Client: The target is a Roadblock/LC7 domain-containing protein from Candidatus Nitrosotenuis sp.: MSSIEMMCNTERLQKMMATAGIELFGIINKNGRILDAWSRKDLRISKEKKEILFMQIALQSSMQRDFDEDLGTVSFCMIKREKLRFIYRPIGLGNTALVVTNKNNDKNDFRLIDDLCKIYSSEMQGEDC

The starting design is an 88-residue minibinder: MIDIDKIETSEDVLEFIDEAENFSIDEIEEVLDEIIAADKKSSKIGKKLYLYLRALLITKDDDDDSEESRREKRRARRIIRLALRRAL

Predicted structure:
């Protein structure tokens, strides 16, 4: 029973990632370790630099949560680099969802990460999100 | 007793972070408060110290004492130290 539902959600995730040009979608835990990831293309940096990058994202998320009571939760953060956009959002349990894309069109970054988080929660953490 | 005014170089920061890995959450929070009170957060060294102590605090902010959790925390602290070296 669950495997049919898992395959449907996985296909939805893969289709969305291919259509949107997403090179990496993953969940970073509060300690900066990537828990699970789908990757179409490896980031062209060393494993050590990836670990540092993920730690920095986790730290940013942790620091932003200090303001949630006053300013509301973070919808997403975006870092636009020359060839890549890093889109991330703090989520529950101290985790951070991360999307890396090479597409130039940033009109729907919120919806993109929101949709991916919902699909991922259905597959990995039950129906919580 | 930690004297943050004596932390002036990149090497001083790295030595302090090694000591701070053994600090309790309360001790780290006290140092963070002292950095803010002394207005050290605006200096290059103070900003780096503040950020890496905040990162270190993340690794201590849960009660899971399993072997896997301890390994993950050690990994995270190693990454924090490496990030600090690259920033200094």
């Amino acid at each position: 029973m669950s495997s049919i539902e898992m395959m449907c959600n996985t296909e939805r995730l893969q289709k969305m990632m291919a259509t949107a040009g997403i090179e990496l979608f993953g969940i970073i835990n509060k300690n900066g370790r990537i828990l699970d990831a789908w990757s179409r293309k490896d980031l062209r940096i060393s494993k050590e630099k990836k670990e540092i990058l993920f730690m920095q994202i986790a730290l940013q998320s942790s620091m932003q949560r200090d303001f949630d009571e006053d300013l509301g939760t973070v919808s997403f953060c975006m870092i636009k680099r020359e060839k890549l956009r890093f889109i991330y959002r703090p989520i529950g349990l101290g985790n951070t969802a991360l999307v890396v894309t090479n597409k130039n069109n940033d009109k729907n970054d919120f919806r993109l990460i929101d949709d991916l988080c919902k699909i991922y929660s259905s597959e990995m953490q039950g129906e919580d999100c | 007793m930690i004297d943050i005014d004596k932390i002036e170089t990149s090497e001083d920061v790295l030595e302090f972070i090694d000591e701070a890995e053994n600090f309790s959450i309360d001790e780290i929070e006290e140092v963070l408060d002292e950095i803010i009170a002394a207005d050290k957060k605006s200096s290059k060294i103070g900003k780096k110290l503040y950020l890496y102590l905040r990162a270190l605090l993340i690794t201590k902010d849960d009660d899971d004492d399993s072997e896997e959790s301890r390994r993950e925390k050690r990994r995270a602290r190693r990454i924090i130290r490496l990030a600090l070296r690259r920033a200094l």

What does the site look like?

Consultant: The target offers a helical surface with nonpolar Ile52, Met55, Leu59 and Met63, bordered by acidic Glu48, Glu51 and Asp66, and a polar loop from Asn29 to Arg33. The binder meets it mainly through helices 3 and 4. All structures and outcomes here are a model's predictions, unverified by measurement.

Client: What does L51Y do to the binder?

Consultant: It scores below the starting design. Leu51, in helix 3, rests against target Met63. With the larger, more polar tyrosine, no reliable binding arrangement emerges, so the cause is unclear.

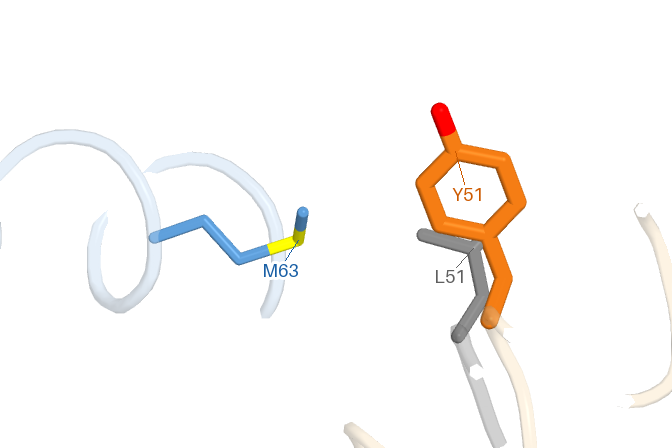
L51Y beside target Met63, with the old side chain gray, the new one orange and target residues blue. The close-ups each come from a single predicted structure, whose polar contacts are dashed; the text counts only contacts that most of the models share.

Client: And E72K/I79V, in helix 4?

Consultant: The pair is predicted to destabilize the complex. Glu72 hydrogen-bonds to target Asn29 and touches Asn31, while Ile79 lies against target Glu51, Ile52 and Met55. The mutant's placement is uncertain. Lysine may be repelled by the target's basic loop, but neither change is isolated.

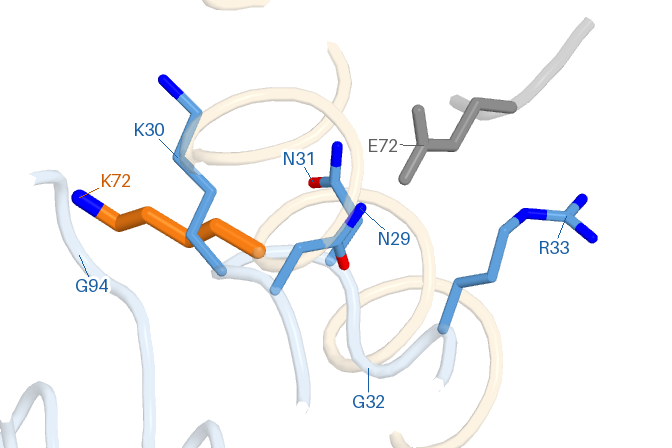
E72K laid onto the earlier design's pose, with target Asn29 through Arg33.

Client: What about R75V/R86F?

Consultant: It is expected to reduce affinity. These helix 4 arginines form salt bridges, Arg75 with target Glu51 and Arg86 with target Glu48. Nonpolar replacements cannot pair with those acids, which may be why the mutant has no dependable fit.

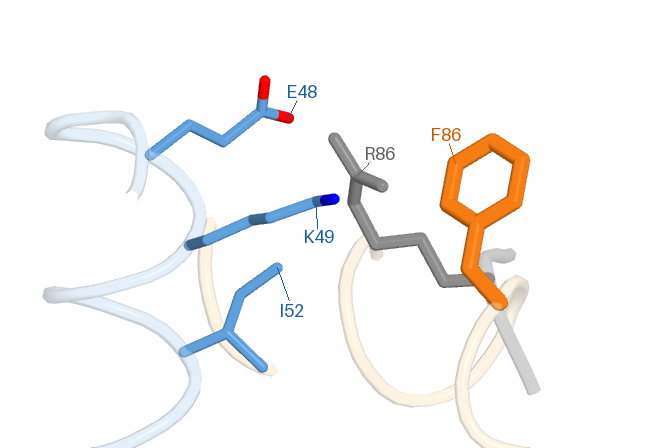
R86F laid onto the earlier design's pose, with target Glu48, Lys49 and Ile52.

Client: How does R78G fare?

Consultant: It scores below the start, with no clear docking position. Arg78 only grazes target Glu51, but glycine may loosen helix 4, and it removes a positive charge near that acid.

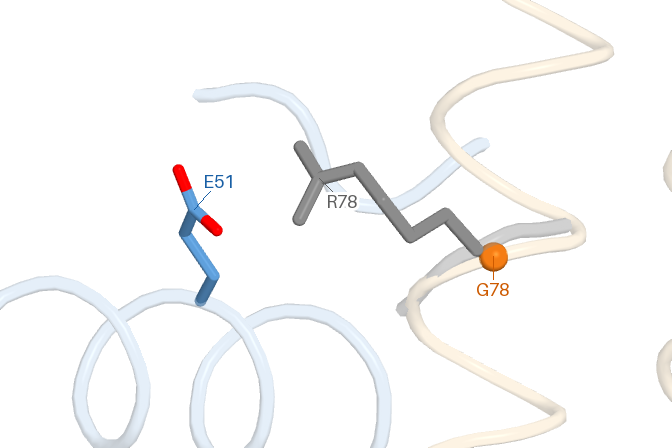
R78G with target Glu51.

Client: And A55I?

Consultant: Reduced affinity is expected. Ala55, in helix 3, sits against target Leu59. The mutant cannot be placed reliably, perhaps because a branched side chain needs more room than a methyl group.

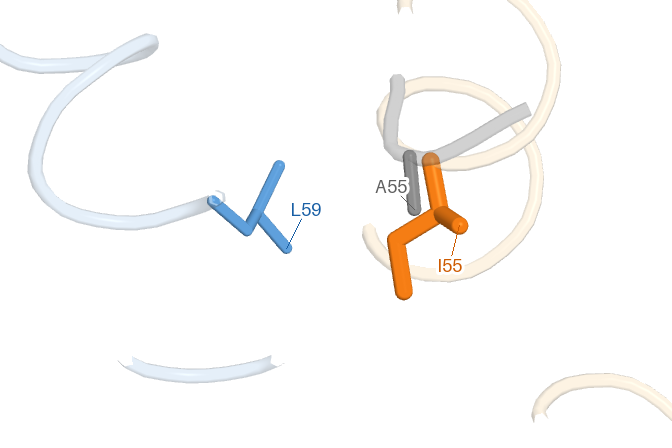
A55I with target Leu59.

Client: What happens with D62S?

Consultant: It is predicted to destabilize the complex. Asp62, in a binder loop, forms a salt bridge with target Lys30. Neutral serine gives up that attraction, which may explain the uncertain binding geometry.

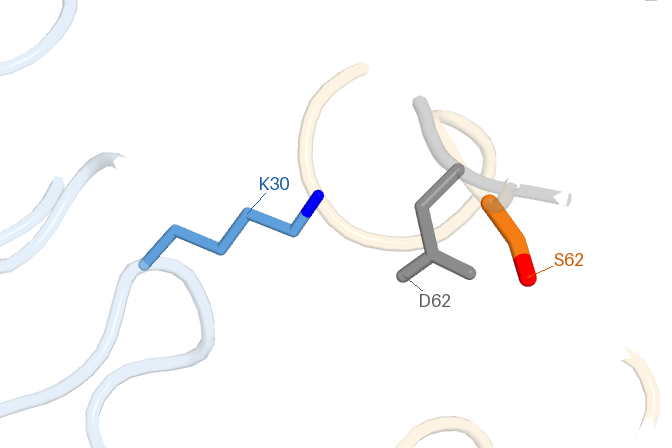
D62S with target Lys30.

Client: And L82R?

Consultant: This scores below the starting design, which remains the current lead. Leu82, in helix 4, leans on target Glu48. Arginine might seem suited to that acid, yet no trustworthy arrangement appears, and the contacts don't say why.

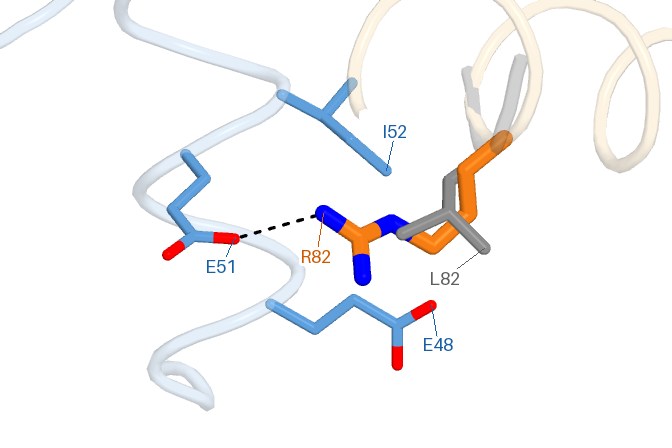
L82R with target Glu48, Glu51 and Ile52.

Client: What does E72D do?

Consultant: It is expected to enhance affinity, and becomes the current lead. Asp72 keeps the hydrogen bond to target Asn29, adds one to Asn31 and forms a salt bridge with Arg33. The shorter side chain apparently puts the same charge in a better place along this loop.

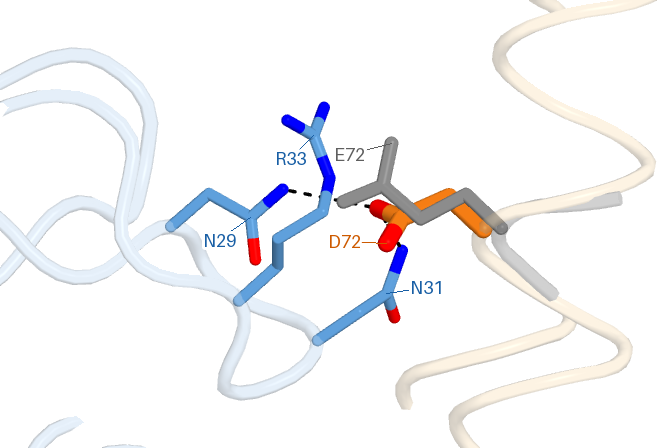
E72D with target Asn29, Asn31 and Arg33.

Client: And I79F on that lead?

Consultant: It scores far below the lead. Ile79 nestles among target Glu51, Ile52 and Met55, where a rigid ring is probably too bulky. The mutant finds no convincing fit, so isoleucine stays.

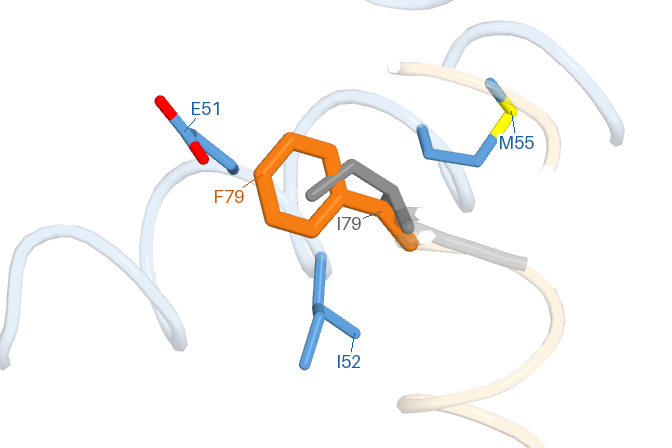
I79F with target Glu51, Ile52 and Met55.

Client: What about L51Y, now with Asp72 present?

Consultant: Here it is predicted to stabilize the complex, and it is carried forward. In the Asp72 design, Leu51 only brushes target Leu59 and Met63; tyrosine reaches both and also Gln56. Elsewhere, binder Arg78 gains a salt bridge with target Glu51, while binder Ile80 loses contact with target Met55. Since the same change scores lower in the starting design, its benefit seems to depend on how Asp72 seats the binder.

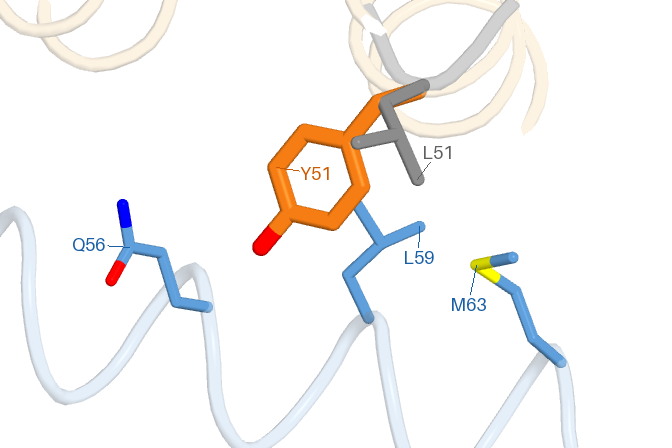
L51Y with target Gln56, Leu59 and Met63.

Client: How does R75Y/I79V compare?

Consultant: It scores above the current lead and replaces it. Tyr75 gives up arginine's salt bridge with target Glu51 but lies against both Glu51 and Arg33, plausibly covering them without putting a positive charge beside Arg33. Val79 keeps all of isoleucine's partners. Binder Tyr52 gains a hydrogen bond to target Gln56, and binder Asp72 and Ile80 pack against target Asn31 and Met55 respectively, though binder Arg54 leaves target Met63. The credit belongs to the pair.

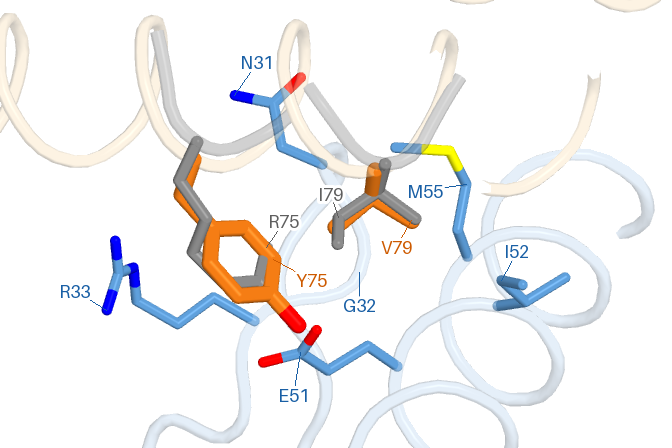
R75Y/I79V with target Arg33, Glu51, Ile52, Met55 and neighbors.

Client: And A76N/L82K?

Consultant: That is expected to reduce affinity sharply. Ala76, in helix 4, touches target Asn31, and asparagine adds a hydrogen bond to that residue's backbone. Lys82 still meets target Glu48 and gains a salt bridge with Glu51, but lacks leucine's contact with Ile52. Binder Leu88 also leaves target Ile52, and binder Tyr52 loses its bond to target Gln56. The new polar links may not repay the lost nonpolar cover.

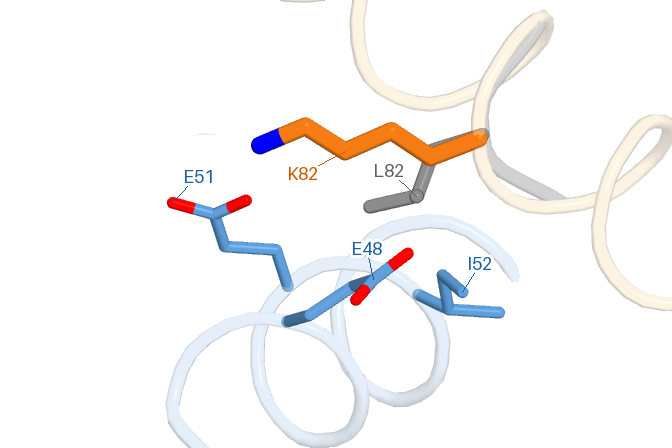
L82K with target Glu48, Glu51 and Ile52.

Client: What about T59V/A76N?

Consultant: It scores far below the current lead, which stays. Thr59, in helix 3, skims target Asn31, the residue that binder Ala76 contacts. Altering both may disturb the fit around it, but without a reliable structure the cause remains open.

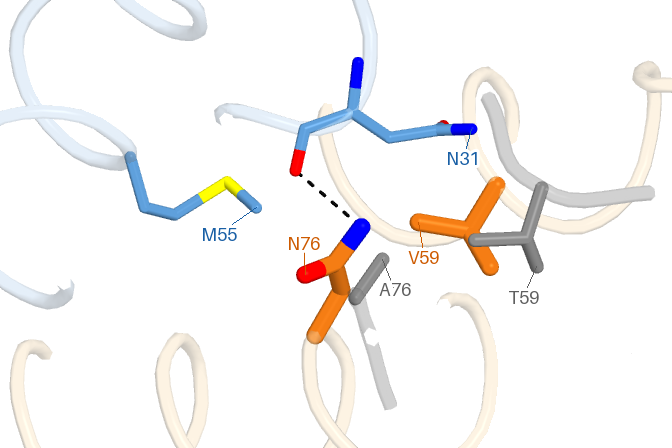
T59V/A76N with target Asn31 and Met55.

Client: And A76N/I80A?

Consultant: This pair is predicted to stabilize the complex and becomes the current lead. Asn76 hydrogen-bonds to target Asn31 and reaches Met55, which binder Ala80 touches far more lightly than isoleucine does. Shrinking position 80, one helical turn away, may make room for asparagine. Binder Arg54 gains a hydrogen bond to target Ser62 and regains Met63, and binder Tyr75 meets target Gly32. In exchange, binder Tyr52 and Asp72 lose their hydrogen bonds to target Gln56 and Asn31 respectively, and binder Leu88 leaves target Ile52.

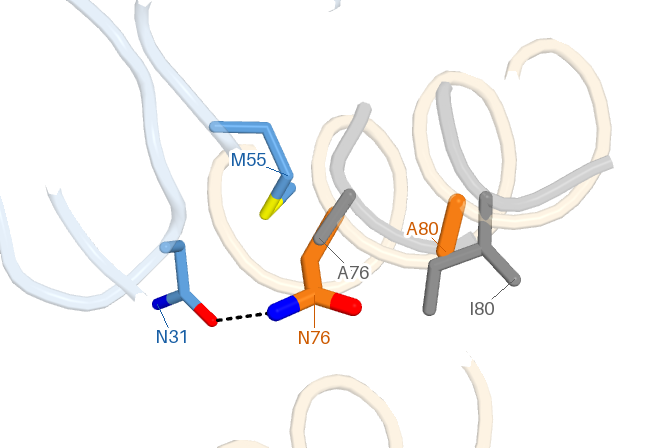
A76N/I80A with target Asn31 and Met55.

Client: What does N76G do?

Consultant: It is expected to reduce affinity greatly. Glycine hardly reaches target Asn31 or Met55, and the hydrogen bond to Asn31 disappears, as does the one from binder Arg54 to target Ser62. This suggests that Asn76 matters in this lead, although glycine may also weaken the helix.

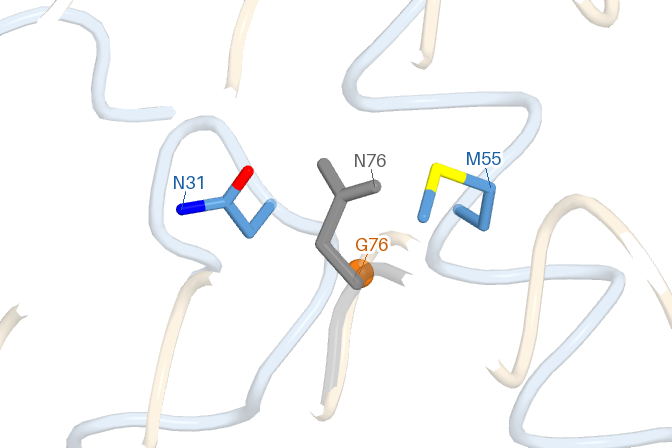
N76G with target Asn31 and Met55.

Client: And A80F?

Consultant: It is predicted to destabilize the complex severely. Ala80 sits just within reach of target Met55, and phenylalanine leaves no credible docking arrangement. The ring probably crowds the space that binder Asn76 now uses.

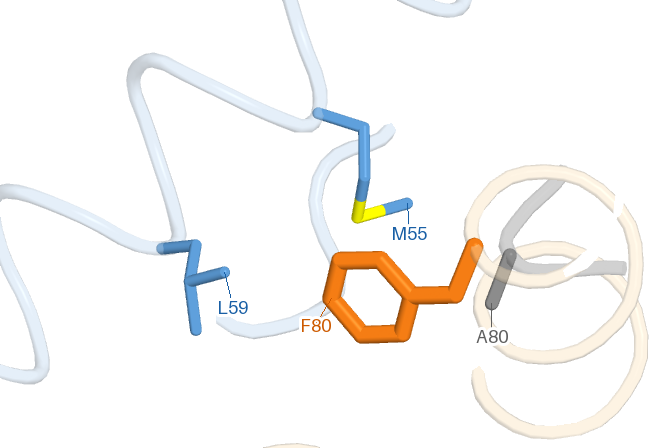
A80F with target Met55 and Leu59.

Client: Which design comes out best overall?

Consultant: The one carrying L51Y/E72D/R75Y/A76N/I79V/I80A, which scores far above the start and has a confidently predicted interface: MIDIDKIETSEDVLEFIDEAENFSIDEIEEVLDEIIAADKKSSKIGKKLYYYLRALLITKDDDDDSEESRRDKRYNRRVARLALRRAL

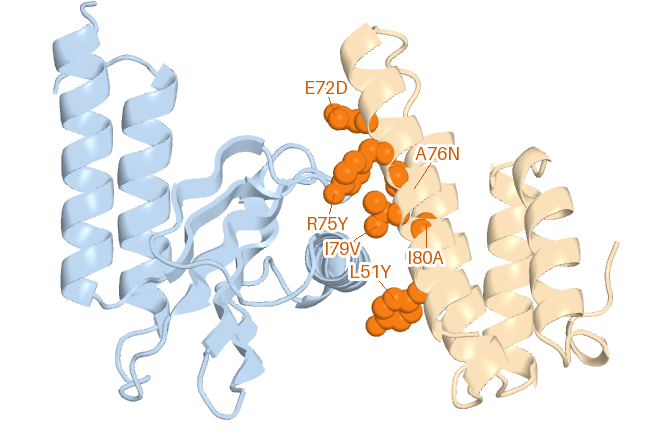
The whole final complex, with the target pale blue, the binder pale orange and side chains that differ from the start as orange spheres.

Client: So what does this target want from a binder?

Consultant: At the target's loop, the predictions favor short acids and well-placed polar groups: binder Asp62 for target Lys30, Asp72 for target Asn29 and Arg33, and Asn76 for target Asn31, the last in company with a small Ala80.

Along the helical surface, they favor closely fitted packing. Binder Tyr51, with Asp72 present, covers target Gln56 and Leu59, and binder Ala55 also meets Leu59. The binder's Tyr75 and Val79 together span target Arg33, Glu51 and Met55, while its Leu82 and Ala83 cover target Ile52. Around these, binder Arg54, Arg78 and Arg86 pair with target Asp66, Glu51 and Glu48 respectively.

The predictions disfavor extra bulk at binder position 55, phenylalanine at 79 or 80, glycine at 76 or 78, and a positive charge at 82 or possibly 72. They also favor judging each change in context, since the same side chain can fare differently as the rest of the interface shifts.